# A minibinder against ribosome-binding factor A

The starting design was a 74-residue minibinder that laid two helices against ribosome-binding factor A from Pseudomonadota.

Starting design: SEEEKLYKRIAKIFRNFLENILDMMRRLPDSDPEKKEKHRRMGIDLAELYKEYARENGYEPDEDILKLYERFMQ

Target: MKKSANRATRMADQIQKDIMAILRAKVKDPRISWVTVNDVEVTNDYSLAKIYYSVLQTEQRDGIAKALESAKGFIRSELSKGLTTYTVPQLKFIFDESLERGSHILSLISKVADEYGEESETENKDVDEKNSQ

Backbone model:
């Protein structure tokens, strides 16, 4: 394992190289631009890629999780272009809980993120968002 | 130790946030300097936060993160 990467490890490495560009440039949901992928694991049968991610604005966690699920098929299709295999794994997005375990760091990161992200929130406040989709 | 493992994971997450912000900044057109500057300031502030976090936990800041910080300062 350590000296010779198996096919699953090579596939995971390729997905990790490609995923951020796809999320930022190809997915049209602005919420996703603040997602970072920390790690990718591919199961030994190559059927599943576990994609561990963090979000800069943690109060948007639930919305971002829904956005990733909605875009999952598109993201999988884009990832397949960089894979040389006939097997393309299904994707599972898994939230990385490490920031919550760090002492107070999550709230400090959120303050920085909110300070620079408030512009888009403020611009949309005039729109009635109650029960709208 | 578990504390060291957690620190290393959080440092990796900081590095990933900073790389993401730098990439977003570089993709913005030169005709939008305010948005580029906003991303640059965010990167600086987040890198400073990481440096404080490392110090508070008794670690020297990671060299690769310091290099990212320098790229934002340009």
């Amino acid at each position: 394992m350590k000296k010779s990467a198996n096919r699953a490890t090579r596939m995971a490495d390729q997905i990790q190289k490609d995923i951020m560009a796809i999320l930022r440039a190809k997915v049209k949901d602005p919420r996703i631009s603040w997602v970072t992928v920390n790690d990718v694991e591919v199961t030994n049968d190559y059927s599943l890629a576990k994609i561990y991610y963090s979000v800069l604005q943690t109060e948007q966690r639930d919305g971002i999780a829904k956005a990733l699920e909605s875009a999952k098929g598109f993201i999988r299709s884009e990832l397949s272009k960089g894979l040389t295999t006939y097997t393309v794994p299904q994707l599972k997005f898994i939230f990385d809980e490490s920031l919550e375990r760090g002492s107070h760091i999550l709230s400090l990161i959120s303050k920085v993120a909110d300070e620079y992200g408030e512009e888009s929130e403020t611009e949309n406040k005039d729109v009635d968002e109650k029960n709208s989709q | 130790s578990e504390e060291e493992k957690l620190y290393k994971r959080i440092a990796k997450i900081f590095r990933n946030f900073l790389e993401n912000i730098l990439d977003m900044m570089r993709r913005l057109p030169d005709s939008d300097p305010e948005k580029k500057e906003k991303h640059r300031r965010m990167g600086i502030d987040l890198a400073e936060l990481y440096k404080e976090y490392a110090r508070e936990n008794g670690y020297e800041p990671d060299e690769d993160i310091l290099k990212l910080y320098e790229r934002f300062m340009q």

All structures and outcomes here came from a prediction model, not from experiments.

Binder helix 1 ran from target S98 and L99, past T36 and N38, to W34 and R24. Helix 2 followed a target helix along I105, L108, I109, V112 and Y116. Each design was made from the baseline, the best design up to that point, and compared with it. Mutations carried forward only when a design became the baseline. Residues below are the binder's unless marked as the target's.

1. I10Q replaced a helix 1 isoleucine that rested against target S98 and L99. Predicted binding was essentially unchanged. The glutamine hydrogen-bonded to the backbone of target S98 and touched target L99 and I105, perhaps offsetting the loss of hydrophobic surface.

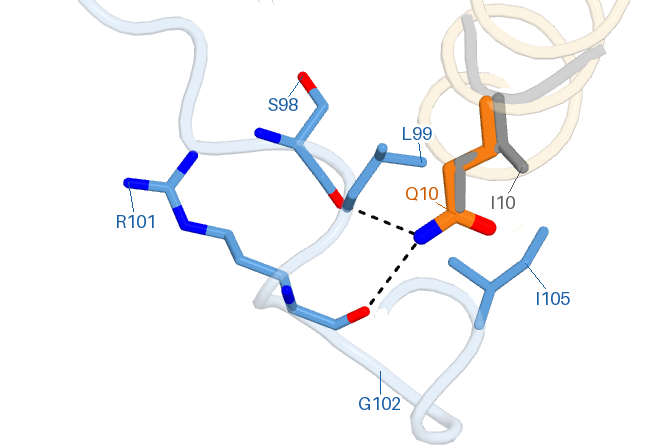
I10Q, with the old side chain in gray, the new one in orange, and target residues including S98, L99 and I105 in blue. Throughout, dashed lines are the polar contacts of just the one model drawn; a bond that most other predictions lack is treated as absent in the text.

2. N20R and M24Q in helix 1 came with M42P in helix 2. N20 had hydrogen-bonded to target R24, M24 had touched target S33 and W34, and M42 had met target W34 and Y116. The predicted effect was strongly negative. The model could not place the binder reliably. Proline may have disrupted helix 2, and arginine may have repelled target R24, but neither was tested alone.

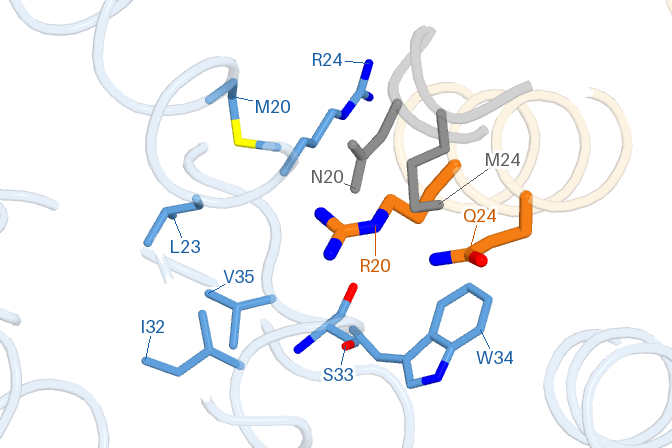
N20R and M24Q near target R24, S33 and W34.

3. L49F enlarged a helix 2 residue lying against target I105, L108 and I109. The design was predicted to bind about as well as the baseline. The ring met target L108, K111 and V112, apparently trading one hydrophobic patch for another.

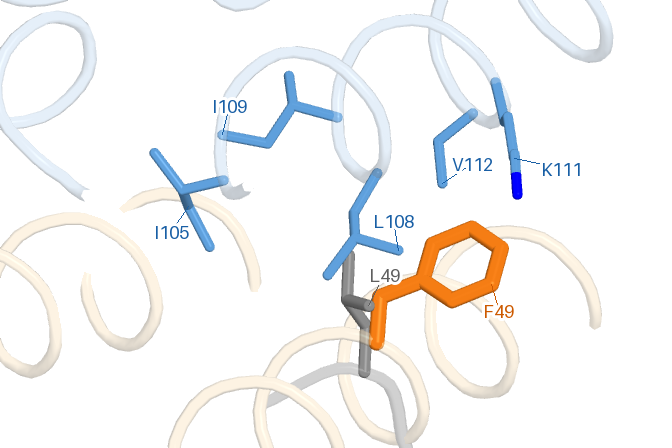
L49F beside target L108, K111 and V112.

4. R27L removed a helix 1 positive charge close to target R24. Predicted binding stayed level. Leucine lay against that arginine, while K38 lost its salt bridge to target E119, which may have canceled any relief from repulsion.

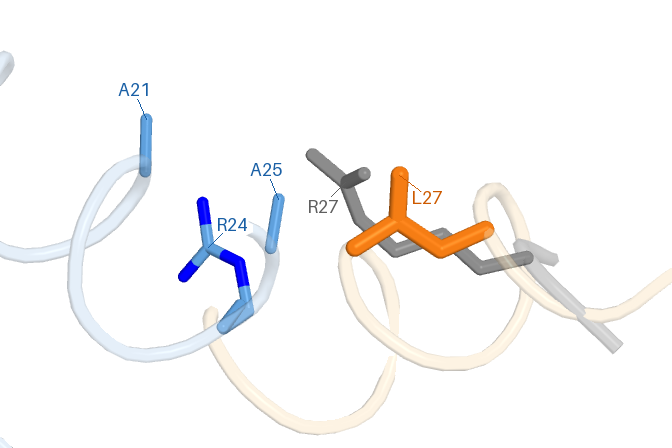
R27L with target A21, R24 and A25.

5. R41W changed a helix 2 arginine that leaned on target Y116. The predicted effect was neutral. Tryptophan touched the same tyrosine, suggesting that this contact did not need a charge.

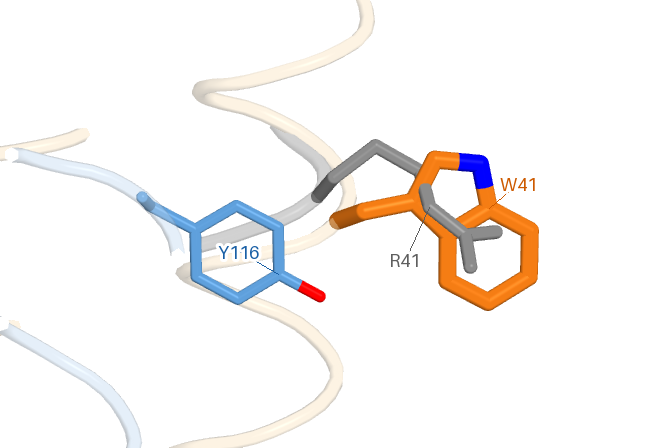
R41W beside target Y116.

6. R9H altered a helix 1 residue that formed a salt bridge with target D96 and touched target S98. By the model, binding was about as likely as before. Histidine hydrogen-bonded to both, plausibly compensating for the salt bridge.

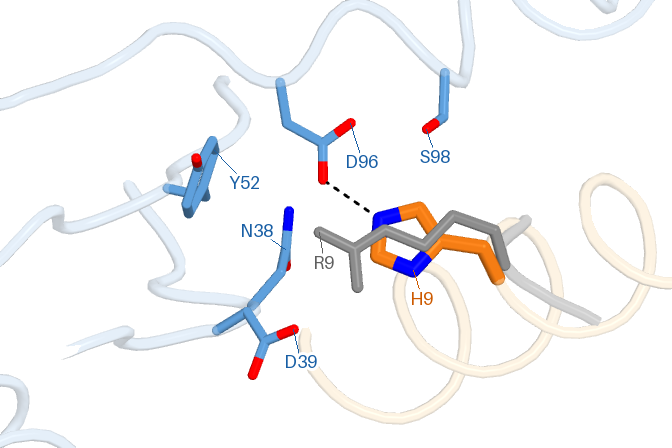
R9H near target D96 and S98.

7. D45M replaced a helix 2 aspartate that hydrogen-bonded to target Y116 but sat near the like charge of target E115. Predicted binding did not appreciably change. Methionine contacted target V112 and Y116, so nonpolar packing may have substituted for the hydrogen bond.

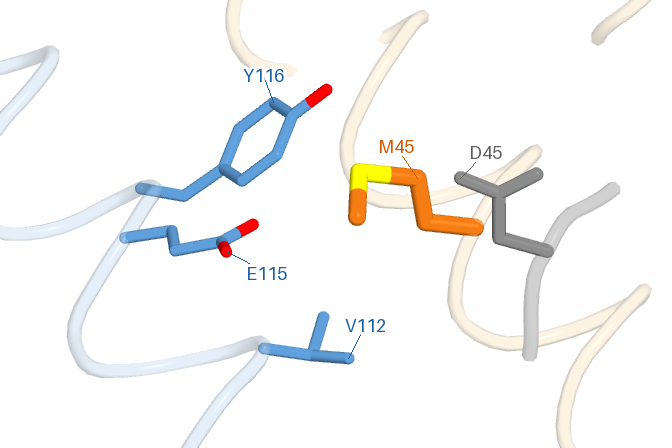
D45M with target V112, E115 and Y116.

8. R9K shortened the positive side chain beside target D96 and S98. This design was predicted to bind better and became the baseline. Lysine kept the salt bridge, hydrogen-bonded to target S98 and reached target L99. L6 gained target L99 and G102, and I10 gained target L106, while F17 left target T36, S54 and V55. The shorter side chain probably let this end of helix 1 settle closer to the target helix.

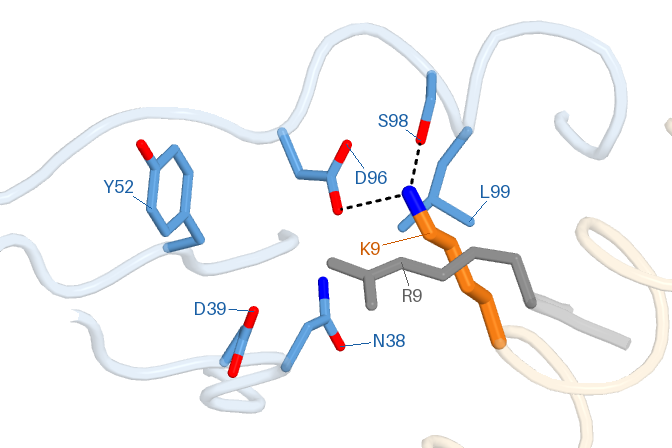
R9K near target D96, S98 and L99.

9. F17Y added a hydroxyl to a helix 1 ring now sitting among target W34, L56 and I109. Predicted binding was about the same, so the mutation was not kept. Tyrosine had the same partners, and the site seemed simply to tolerate the hydroxyl.

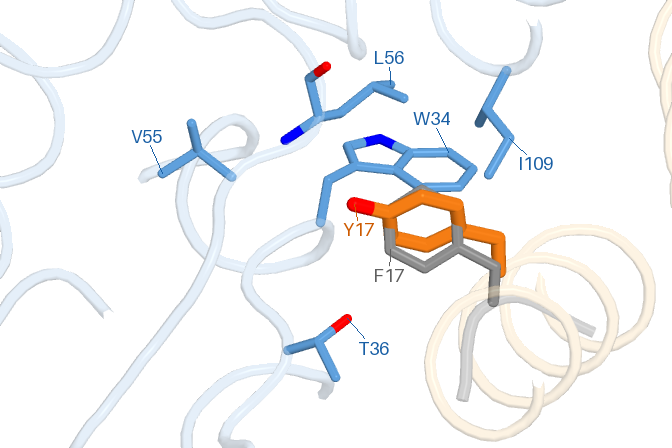
F17Y among target W34, L56 and I109.

10. Y53L removed a helix 2 aromatic ring that lay on target I105. By the model, the design was far less likely to bind, and no dependable arrangement of the complex emerged. That contact hardly explained so large a loss; the ring may also have supported the binder's fold.

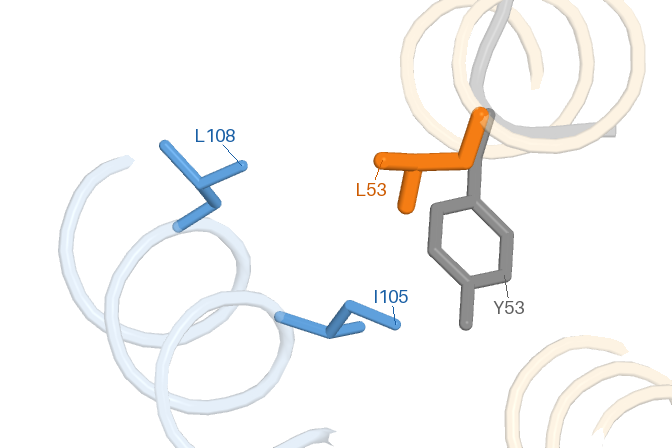
Y53L beside target I105 and L108.

11. I13Y put a large ring in helix 1 where isoleucine had touched target T36, L99 and L106. Predicted binding was sharply reduced. Tyrosine reached target S54, L99, L106 and I109 and hydrogen-bonded to the backbone of target V55, but L6 lost target R101 and I10 lost target L106. Its bulk may have wedged the neighboring turns away.

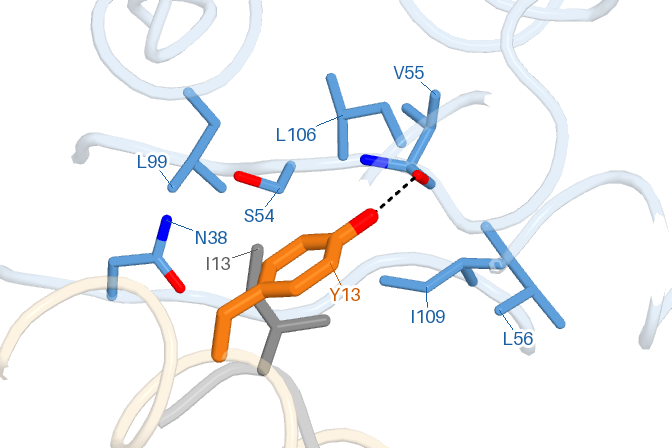
I13Y among target S54, V55, L99, L106 and I109.

12. L6Q in helix 1 accompanied K35E and K38R in helix 2. L6 had contacted target L99, R101 and G102, K35 had no steady partner, and K38 had touched target Y116 and paired with target E119. The predicted effect was negative. Q6 only grazed target L99, E35 brought a like charge near target E119, and R38 kept the lysine's partners. Lost packing and repulsion were both plausible causes.

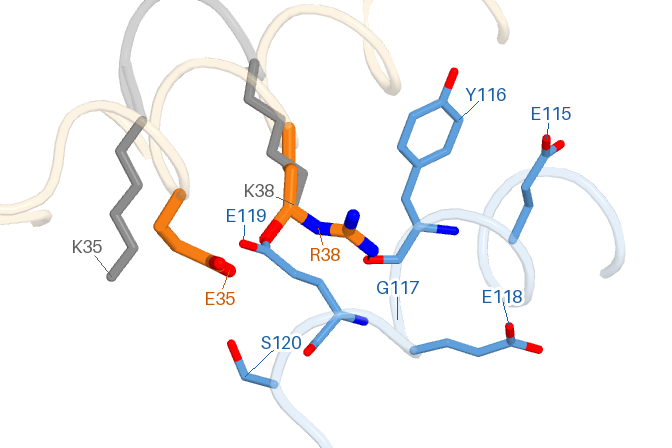
K38R and K35E near target Y116 and E119.

13. F17Y, N20I and M24K were combined in helix 1. F17 had contacted target W34, L56 and I109, N20 had touched target R24, and M24 had touched target W34. Predicted binding improved, making this the baseline. Y17 added a hydrogen bond to the backbone of target L56, I20 spanned target R24 and W34, and K24 stayed on that tryptophan. Helix 2 also gained contacts with target A113 and E118. Since F17Y alone had been neutral, the gain probably required one or both of the other mutations, perhaps through better coverage of target W34.

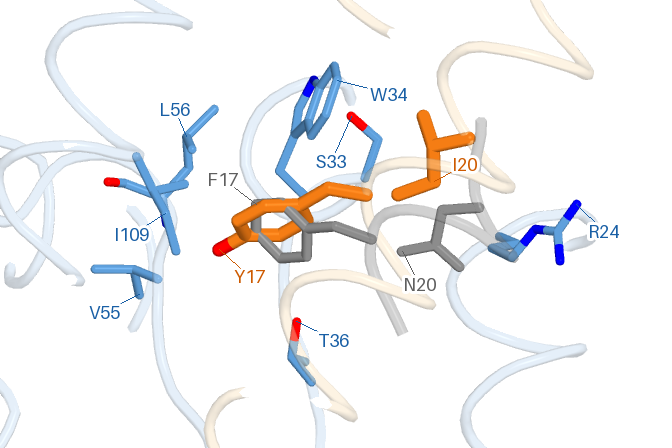
F17Y and N20I with target R24, W34 and L56.

14. K38F and L49S changed helix 2, where K38 had touched target Y116 and hydrogen-bonded to its backbone, and L49 had covered target I105, L108 and I109. The design was predicted to bind much worse. F38 stayed on the tyrosine without the hydrogen bond, S49 merely brushed target V112, and L6 lost its packing. Exposing the hydrophobic patch was a likely cause, though K38F may have contributed.

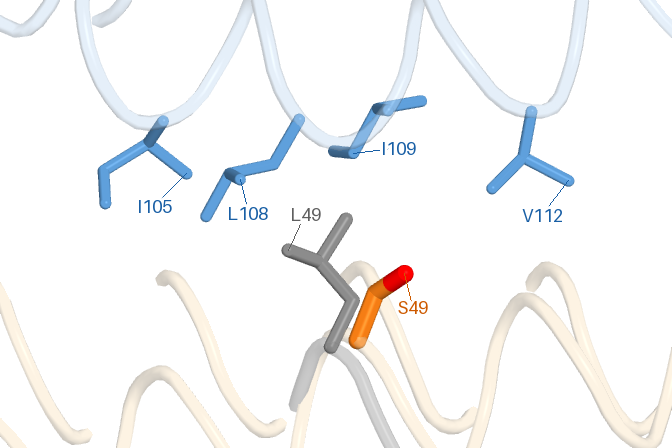
L49S near target I105, L108, I109 and V112.

15. F14I and E19A in helix 1 joined D45N in helix 2. F14 had rested on target I105 and I109, E19 had formed a salt bridge with target R24, and D45 had hydrogen-bonded to target Y116. Predicted binding fell steeply, and the binder shifted. I14 retained only target I109, A19 lost the salt bridge, and N45 kept the hydrogen bond. The helix 1 mutations therefore seemed the likelier causes, although neither was isolated.

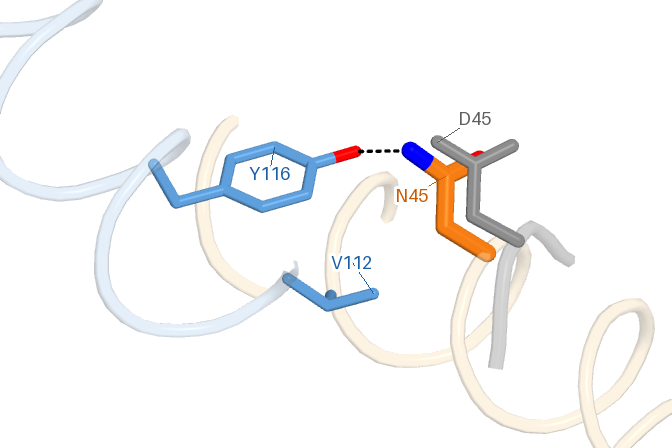
D45N beside target V112 and Y116.

16. K12R in helix 1 came with R41E and L46F in helix 2. K12 had hydrogen-bonded to the backbone of target N38, R41 had touched target Y116, and L46 had met target I109 and V112. The model rated the design less likely to bind. R12 scarcely reached target N38, E41 stayed on the tyrosine, F46 added target A113, and L6 lost target L99. The contacts gave no clear explanation, though a new negative charge near the target's acidic stretch may have hurt.

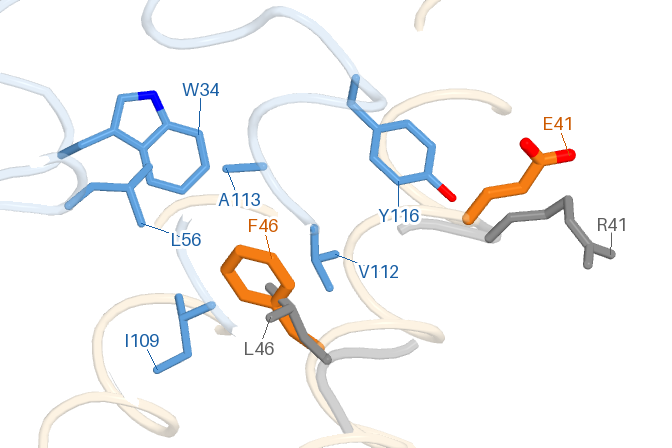
L46F and R41E with target I109, V112, A113 and Y116.

17. E2R and K12A changed helix 1, where E2 had grazed target R101 and K12 had hydrogen-bonded to the backbone of target N38. The predicted effect was positive, and both mutations were kept. R2 sat near the like charge of target R101, while A12 lost the hydrogen bond and only brushed target T36. These contacts did not explain the gain.

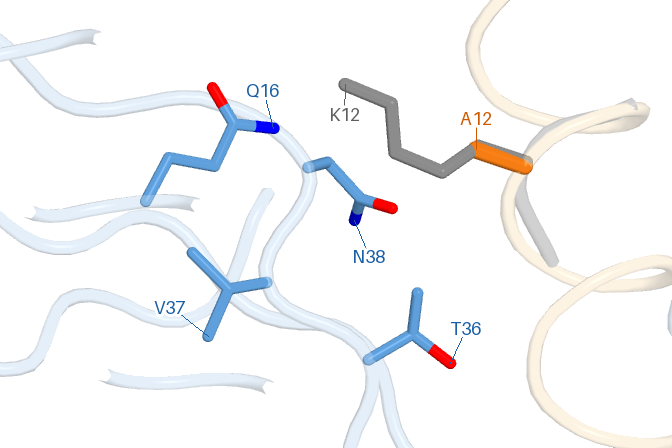
K12A near target T36, V37 and N38.

Design 17 was the best overall, carrying E2R, R9K, K12A, F17Y, N20I and M24K. It was predicted to bind far better than the starting design, and the model was confident in its interface.

Final design: SREEKLYKKIAAIFRNYLEIILDKMRRLPDSDPEKKEKHRRMGIDLAELYKEYARENGYEPDEDILKLYERFMQ

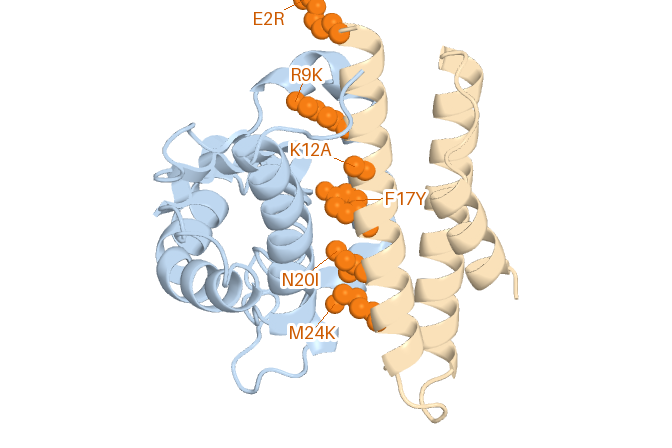
The final complex, with the target in pale blue, the binder in pale orange, and side chains that differ from the start as orange spheres.

The predictions favored continuous hydrophobic coverage of the target helix from L99 to Y116, supplied by binder L6, I10, F14, M42, L46, L49 and Y53. Position 49 accepted leucine or phenylalanine, whereas position 53 preferred tyrosine to leucine and position 13 preferred compact isoleucine to tyrosine. Around target W34, the favored combination was Y17, I20 and K24. Lysine did best at position 9, facing target D96 and S98, and the final design retained E19 opposite target R24. Positions 10, 27, 41 and 45 each tolerated a quite different side chain.

Beyond added bulk at 13 and loss of the ring at 53, the warnings came from combined mutations and were less certain. They argued against polar residues at 6 or 49, smaller side chains at 14 and 19, proline within helix 2, and new negative charges facing the target's acidic stretch from E115 to E119.